# A nanobody on a YbaB/EbfC protein: a tour of the interface

The surface we are covering is mostly helical, with hydrophobic side chains set among polar and charged ones, and a few loop segments alongside. It belongs to a bacterial nucleoid-associated protein of the YbaB/EbfC family, and our binder is a nanobody.

Here is the target: MIFDSLKQRGVQLGELKKMRDEALRIQRELAAEKIEIEEDDIKIVVSGDQKVQSLEIQGEAQSRLIEVLNKALKRSQEVAARKVQQMSGGLSGLLGK

And here is the starting nanobody: QVQLQESGGGLVQAGGSLRLSCAASGGTSGIAVMAWFRQAPGKAREFAAGIGWSSGTTDYEDSVKGRFTISRDNAKNTMYLQMNSLKPEDTAVYYCAALKPVSALLVALDGYDIYWGKGTQVTVSS

Folding the sequences together gives this model.
Amino acid sequence: MIFDSLKQRGVQLGELKKMRDEALRIQRELAAEKIEIEEDDIKIVVSGDQKVQSLEIQGEAQSRLIEVLNKALKRSQEVAARKVQQMSGGLSGLLGK
Amino acid sequence: QVQLQESGGGLVQAGGSLRLSCAASGGTSGIAVMAWFRQAPGKAREFAAGIGWSSGTTDYEDSVKGRFTISRDNAKNTMYLQMNSLKPEDTAVYYCAALKPVSALLVALDGYDIYWGKGTQVTVSS
Repeated sequence: MIFDSLKQRGVQLGELKKMRDEALRIQRELAAEKIEIEEDDIKIVVSGDQKVQSLEIQGEAQSRLIEVLNKALKRSQEVAARKVQQMSGGLSGLLGK
Repeated sequence: QVQLQESGGGLVQAGGSLRLSCAASGGTSGIAVMAWFRQAPGKAREFAAGIGWSSGTTDYEDSVKGRFTISRDNAKNTMYLQMNSLKPEDTAVYYCAALKPVSALLVALDGYDIYWGKGTQVTVSS
């Protein structure tokens, strides 16, 4: 549980910083991955962090659709995160990993 | 950005009670943990009490167990700290903290941004 790390004086904020930095490094690596799918007249590029980067239909960019799709994907990701958080996942390895 | 506003601090005699509130606003979706930290004069900021925002699981620093109760109202995005049987040693600036995963996709990695309130002074006189 994250609370064990928070209760240990003098170290807890430093360990949280390390975990944050590692997660940000992985986030950057995912954002750099590009996945391109083209079927018929639809071409889409999505980054590894599940953001639509471009979307074309018949060669025409679909900026409004991209905005709405990314809002929906972000909300979907947040729902999944809440479910993971409810499973009591935490910082159990912060101490002694 | 998550914005946190504490209230409820003040001056109280030993043995008394105070109730702190922390209202969260702006970008509050995805907060994993809310917590109270406190900083006594000349000391480091230290954990006092925390609550898992989705689970409701609570935990407390040993020196406050049985005297402090943390609670939440998720509909209002507000956390409370009921502080009973206050001692002069509880004198500190109390900070609300929100821990939000740096990415909803990576919540299992336990990487958090920490957002701090401005703090509220609690002074317990003997």

Every structure and binding outcome here is computed, and none is measured. Numbering runs sequentially along each chain and follows no antibody scheme. Substitutions are always in the binder, and we compare each variant with the baseline, the best design so far.

## CDR3 and its neighbours

We begin with S103G, which is predicted to weaken binding sharply. In the baseline, this CDR3 serine hydrogen-bonds to the target's Q27, whereas the variant has no reliable docked structure. Glycine removes the hydroxyl and loosens the backbone, and either could matter. We keep serine.

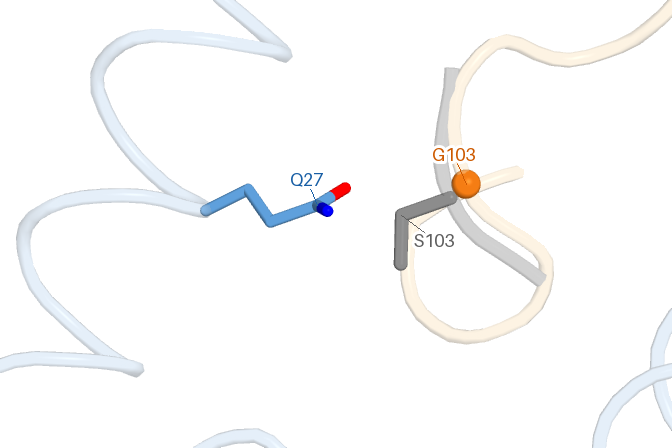
S103G beside the target's Q27, with the old side chain gray, the new one orange and target residues blue. Only one of the repeated predictions is pictured each time, with dashes for its possible hydrogen bonds; the text goes by what most predictions agree on, which may be fewer bonds.

Next is D110E, also in CDR3, and it ranks higher. Aspartate lies against the target's M19 and L91, while glutamate meets G90 and L91. The charge is unchanged, so the extra methylene probably helps by reaching farther along this target loop. The binder's V33, R45 and D59 also gain contacts with target G90, L13 and L95, respectively. This becomes the baseline.

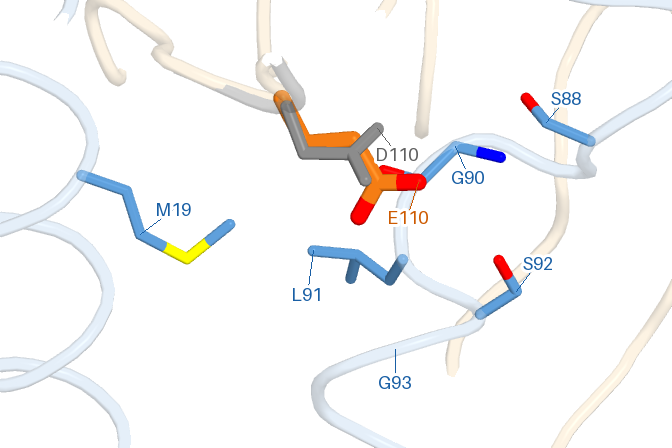
D110E with target M19, S88 and G90 through G93.

Pairing S54G in CDR2 with L109I in CDR3 gives a variant that is far inferior by the score. Position 54 only grazes the target's Q86 either way, and isoleucine adds target I26 to leucine's contact with A23. But the binder shifts: its V33 leaves target G90 and L91, and its F37 leaves L13. A local gain can accompany a poorer overall fit.

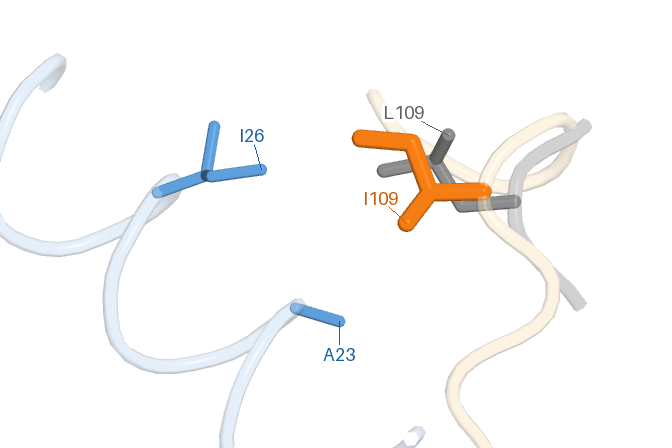
L109I beside target A23 and I26.

With S55T and L109K, the design ranks much lower. Binder S55 normally rests against target Q86, and L109 against A23, but now the complex cannot be modelled with confidence. Putting a charge beside alanine's methyl group is a plausible cost, though the added branch at 55 may contribute.

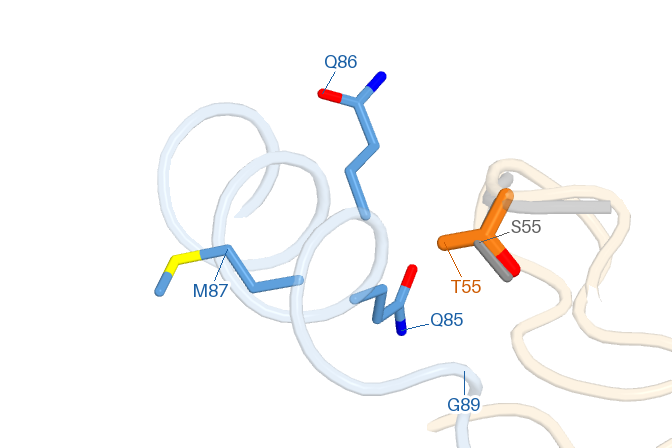
S55T laid onto the baseline pose, near target Q85, Q86, M87 and G89.

G30T with G111R is predicted to weaken binding greatly. G30, in CDR1, has no lasting target contact, while G111, in CDR3, skims the target's M19, R20 and A23. The variant's placement is uncertain. Arginine might crowd that helix and repel R20, or the loops may need glycine's flexibility.

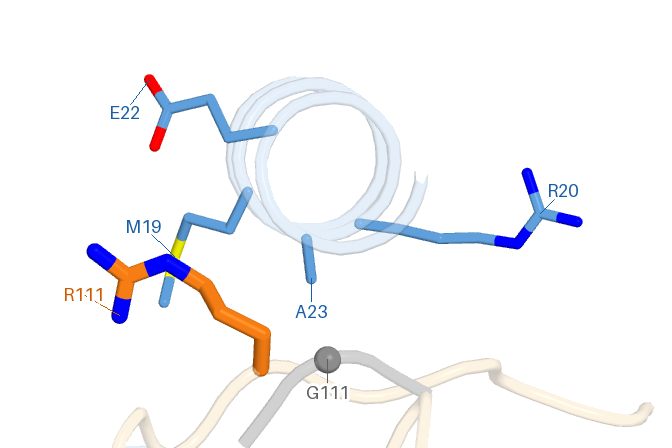
G111R with target M19, R20, E22 and A23.

Now take V33M together with the reversal E110D: the pair ranks lower. Both original side chains touch target G90 and L91. Methionine, in CDR1, meets target F3 instead, aspartate returns to M19, and binder Y112 loses its hydrogen bond to the backbone of target G90. That fits our earlier preference for glutamate, leaving methionine's own effect unclear.

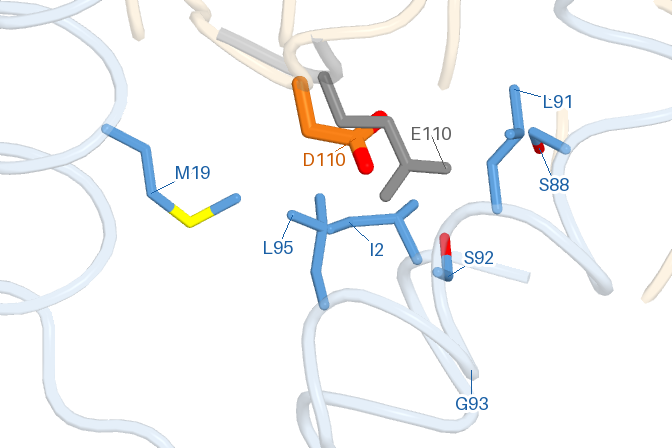
E110D among target residues including M19, L91, S92 and G93.

## CDR3 across the helices

The combination of L105K and V107S is markedly inferior by the score. L105 lies against the target's D49, Q50 and Q77, and V107 against A81, V84 and Q85. Although lysine might seem a good partner for D49, no dependable binding arrangement emerges. Both substitutions trade hydrophobic side chains for polar ones, which probably costs packing.

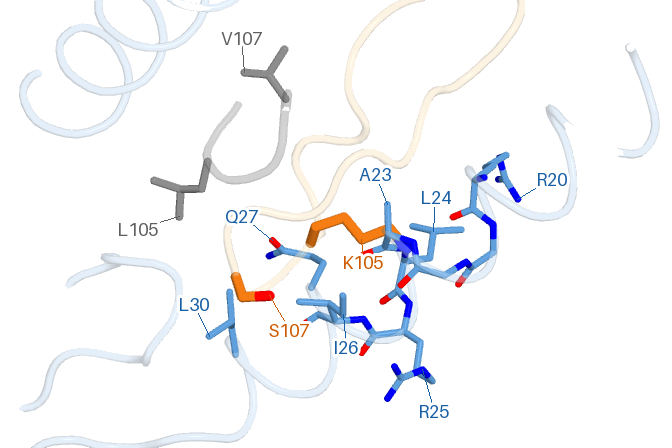
L105K and V107S laid onto the baseline pose, with target R20 through Q27 and L30.

L106Y plus E110L ranks far lower. Leucine 106 fits against target I26, Q27 and L30, and E110 against G90 and L91; the variant's docking is unresolved. Tyrosine may be too bulky for the first site, and leucine offers no side-chain hydrogen bonds at the second. We cannot separate these effects.

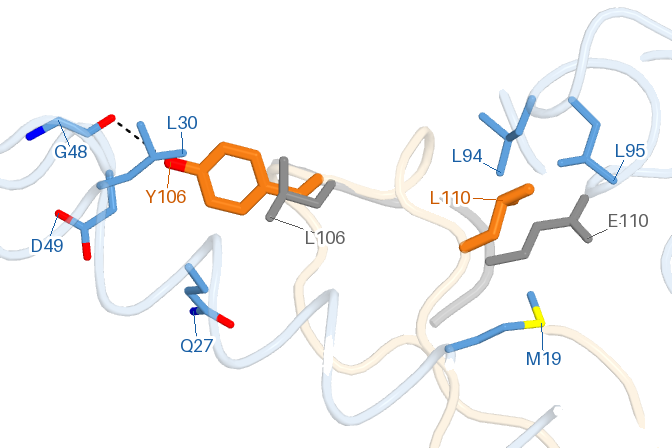
E110L and L106Y with target residues including M19, Q27, L30 and L94.

For V33E with V102L, the prediction is much weaker binding. Binder V33 covers target G90 and L91, while V102 sits on the helix at R20, A23 and L24. With no trustworthy model of the new contacts, we can only suspect a charge placed against L91, crowding at 102, or both.

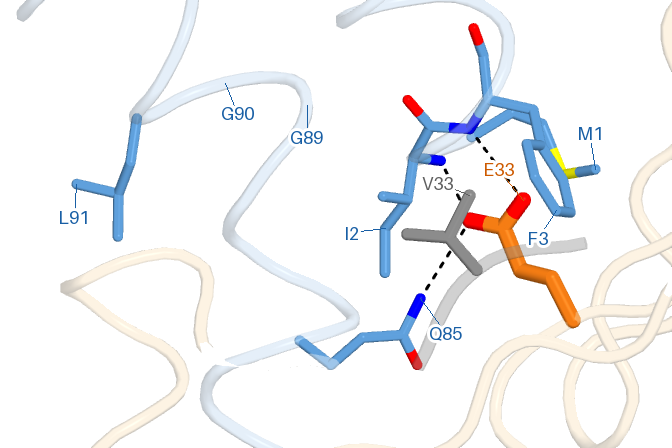
V33E with target residues including F3, G89, G90 and L91.

L105V, on its own, ranks far below the baseline. Leucine reaches target D49, Q50 and Q77, but with valine the binder finds no convincing position. Being hydrophobic is apparently not enough. Valine is shorter and branches closer to the backbone, so leucine's reach and shape seem to matter.

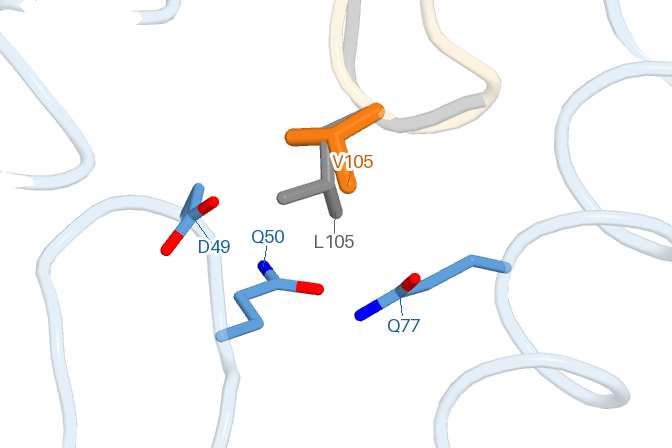
L105V beside target D49, Q50 and Q77.

Combining V107P and E110G is predicted to weaken binding severely. These replace the side chains facing target A81, V84 and Q85, and target G90 and L91, and the modelled complex becomes unreliable. Proline constrains the backbone while glycine frees it, so either could reshape CDR3. The D110E design remains our baseline.

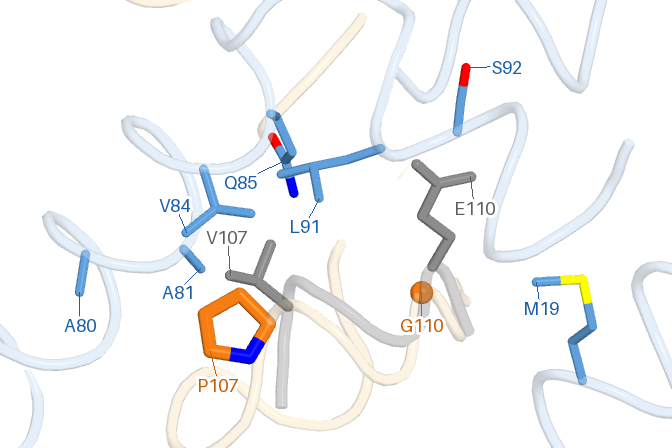
E110G and V107P with target residues including A81, V84, Q85 and L91.

## CDR2 and CDR3 around the target's C-terminal end

T57S with A104T is superior by the score. In CDR2, position 57 brushes target G89 before, and G89 and L91 after. In CDR3, threonine keeps alanine's contacts with target Q77 and E78 and adds a hydrogen bond to K74. A hydroxyl suits that polar patch, though neither substitution is tested alone. We carry both forward.

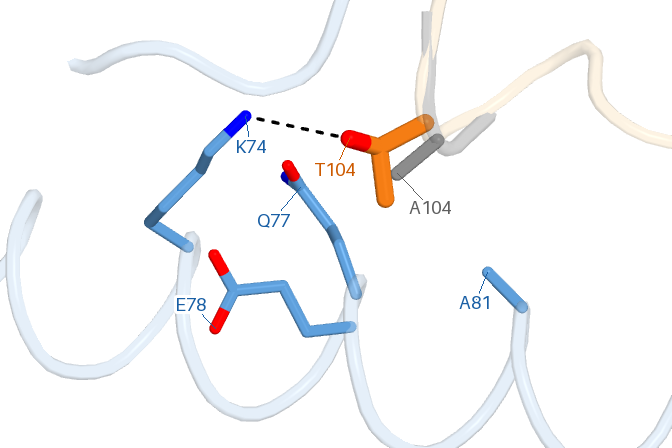
A104T with target K74, Q77, E78 and A81.

Against this new baseline, S55D with E110S ranks much lower. Binder S55 touches target Q86, and E110 now hydrogen-bonds to target S92 and to the backbone of S92 and G93. The variant cannot be placed with any certainty. Serine is probably too short to preserve those bonds, and the new charge at 55 could also interfere.

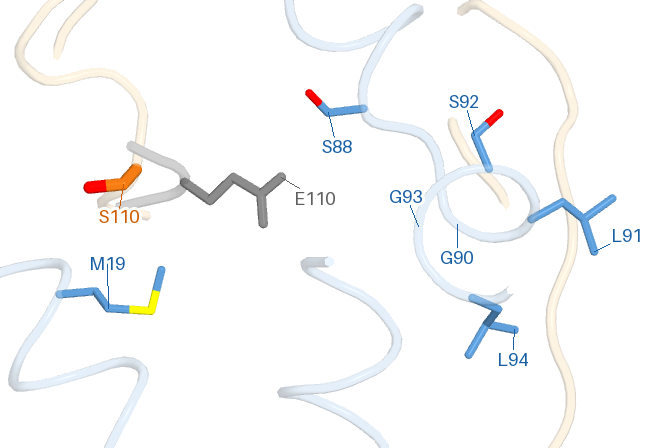
E110S with target M19, S88 and G90 through L94.

I51F and L106M together are predicted to weaken binding. Position 51, in CDR2, stays in marginal contact with target L91, and methionine meets the same target I26, Q27 and L30 as leucine. Binder S54 even gains target Q85. The contacts do not explain this decline.

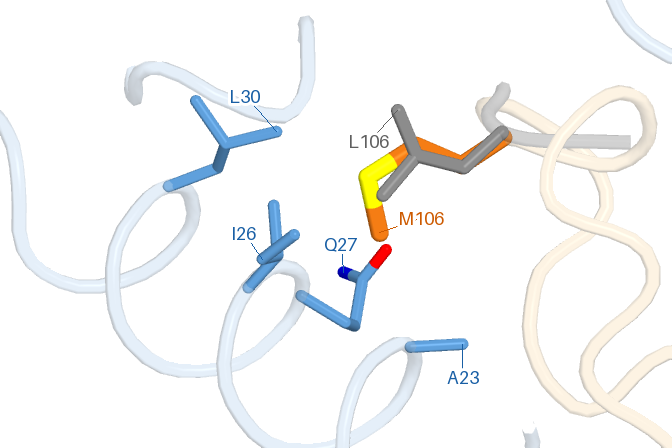
L106M against target A23, I26, Q27 and L30.

The variant carrying S29L and L106N is inferior by a wide margin in the score. S29, in CDR1, makes no steady target contact, whereas L106 lies on target I26, Q27 and L30. The new interface is too uncertain to read, but a polar amide would plausibly be a poor partner for I26 and L30.

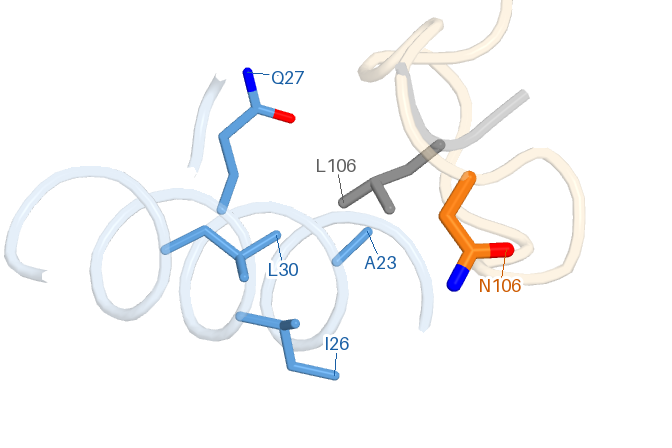
L106N near target A23, I26, Q27 and L30.

S54G, this time with G111A, ranks far lower. Position 54 loses target Q86, while alanine presses against M19, which glycine only skimmed. The binder moves, and its F47, S103 and E110 lose packing with target L94, Q27 and S92, respectively. Both variants containing S54G shift, which casts suspicion on it, but alanine may also nudge CDR3 out of place.

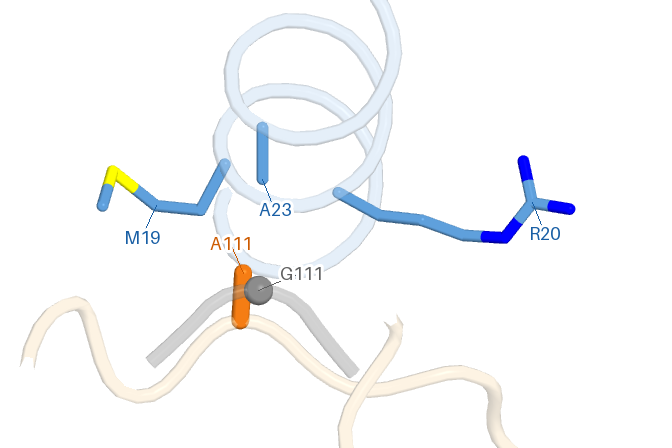
G111A beside target M19, R20 and A23.

E110T alone is predicted to weaken binding substantially. Glutamate's hydrogen bonds to target S92 and G93 disappear, and threonine makes only glancing contact with M19, A23 and L94. The binder settles differently, gaining around target Q77, A80 and V84 but losing at G90, L94 and L95. This suggests that the long carboxylate side chain holds the target's loop in place.

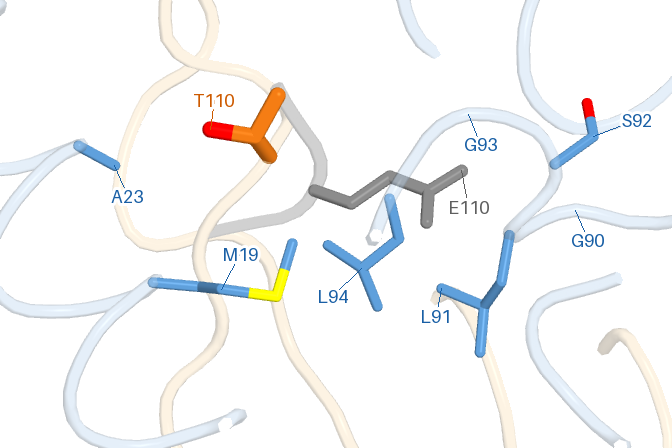
E110T with target M19, A23 and G90 through L94.

Two CDR2 substitutions, S54V and D59V, are together predicted to strengthen binding. V54 keeps target Q86 and adds Q85. D59 touches target L95 and forms a salt bridge with K97; valine gives up the bridge but contacts L91, L94 and L95. Covering those leucines plausibly outweighs an exposed ion pair, though V54 may share the credit. Elsewhere, binder A44 gains target R9 and V102 loses R20. This is our new baseline.

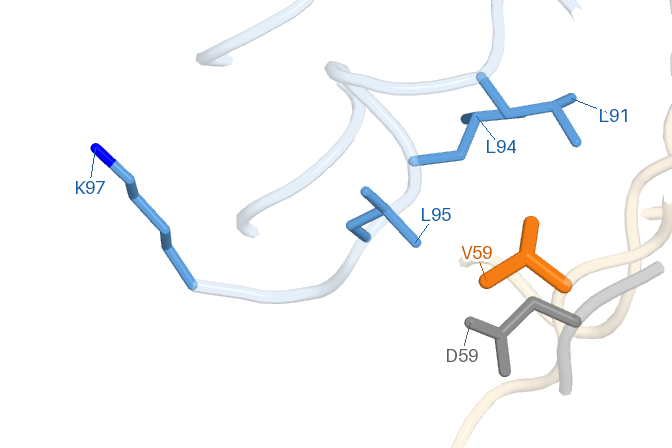
D59V with target L91, L94, L95 and K97.

T104P with E110L ranks far lower. T104 lies against target Q77 and E78, and E110 hydrogen-bonds to target S92, but the variant yields no credible complex. Leucine cannot make those side-chain bonds, consistent with our other replacements of E110, and proline may also distort CDR3.

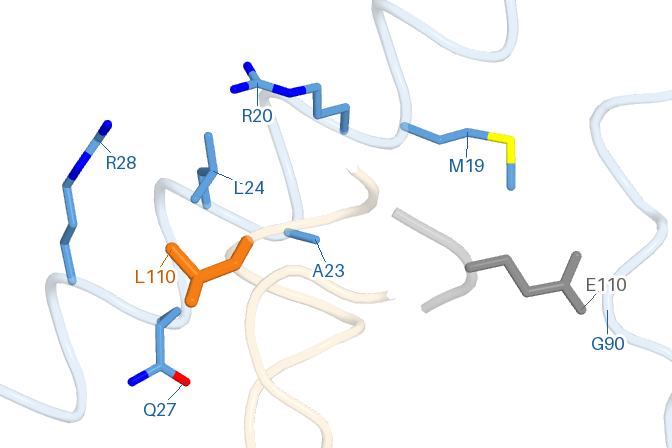
E110L laid onto the baseline pose, with target residues including M19, R20, A23 and G90.

## The whole interface

The best design overall carries S54V, T57S, D59V, A104T and D110E. It ranks far above the start, and its predicted interface is confident.

Here is its sequence: QVQLQESGGGLVQAGGSLRLSCAASGGTSGIAVMAWFRQAPGKAREFAAGIGWVSGSTVYEDSVKGRFTISRDNAKNTMYLQMNSLKPEDTAVYYCAALKPVSTLLVALEGYDIYWGKGTQVTVSS

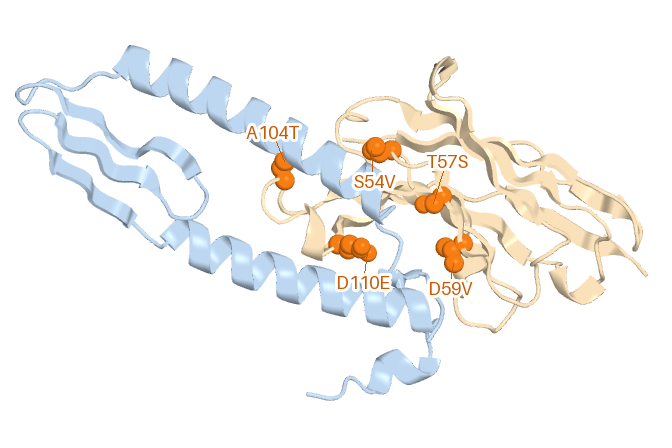
The final complex, with the target pale blue, the binder pale orange and side chains that differ from the start as orange spheres.

So what does this target want? The predictions favor a CDR3 that lays well-fitted hydrophobic side chains across the helices: binder V102 and L109 at target A23, L105 by D49 and Q50, L106 on I26 and L30, and V107 on A81 and V84. Binder S103 supplies a hydrogen bond to target Q27, T104 sits by Q77 and E78, and D113 pairs with R20. Framework F37 and W116 cover target L13, although we never vary them.

At the target's C-terminal loop, the predictions favor glutamate at binder position 110, long enough to hydrogen-bond to S92. Around it, they favor compact hydrophobic side chains, with binder V33 on target G90 and L91, V59 on the leucines, and V54 just upstream at Q85 and Q86.

The clearest things to avoid, each tested alone, are glycine at 103, valine at 105, and a shorter aspartate or threonine at 110. More tentatively, since the evidence comes from paired substitutions, the predictions disfavor polar or charged residues at the hydrophobic positions, proline in CDR3, glycine at 54 and added bulk at 111.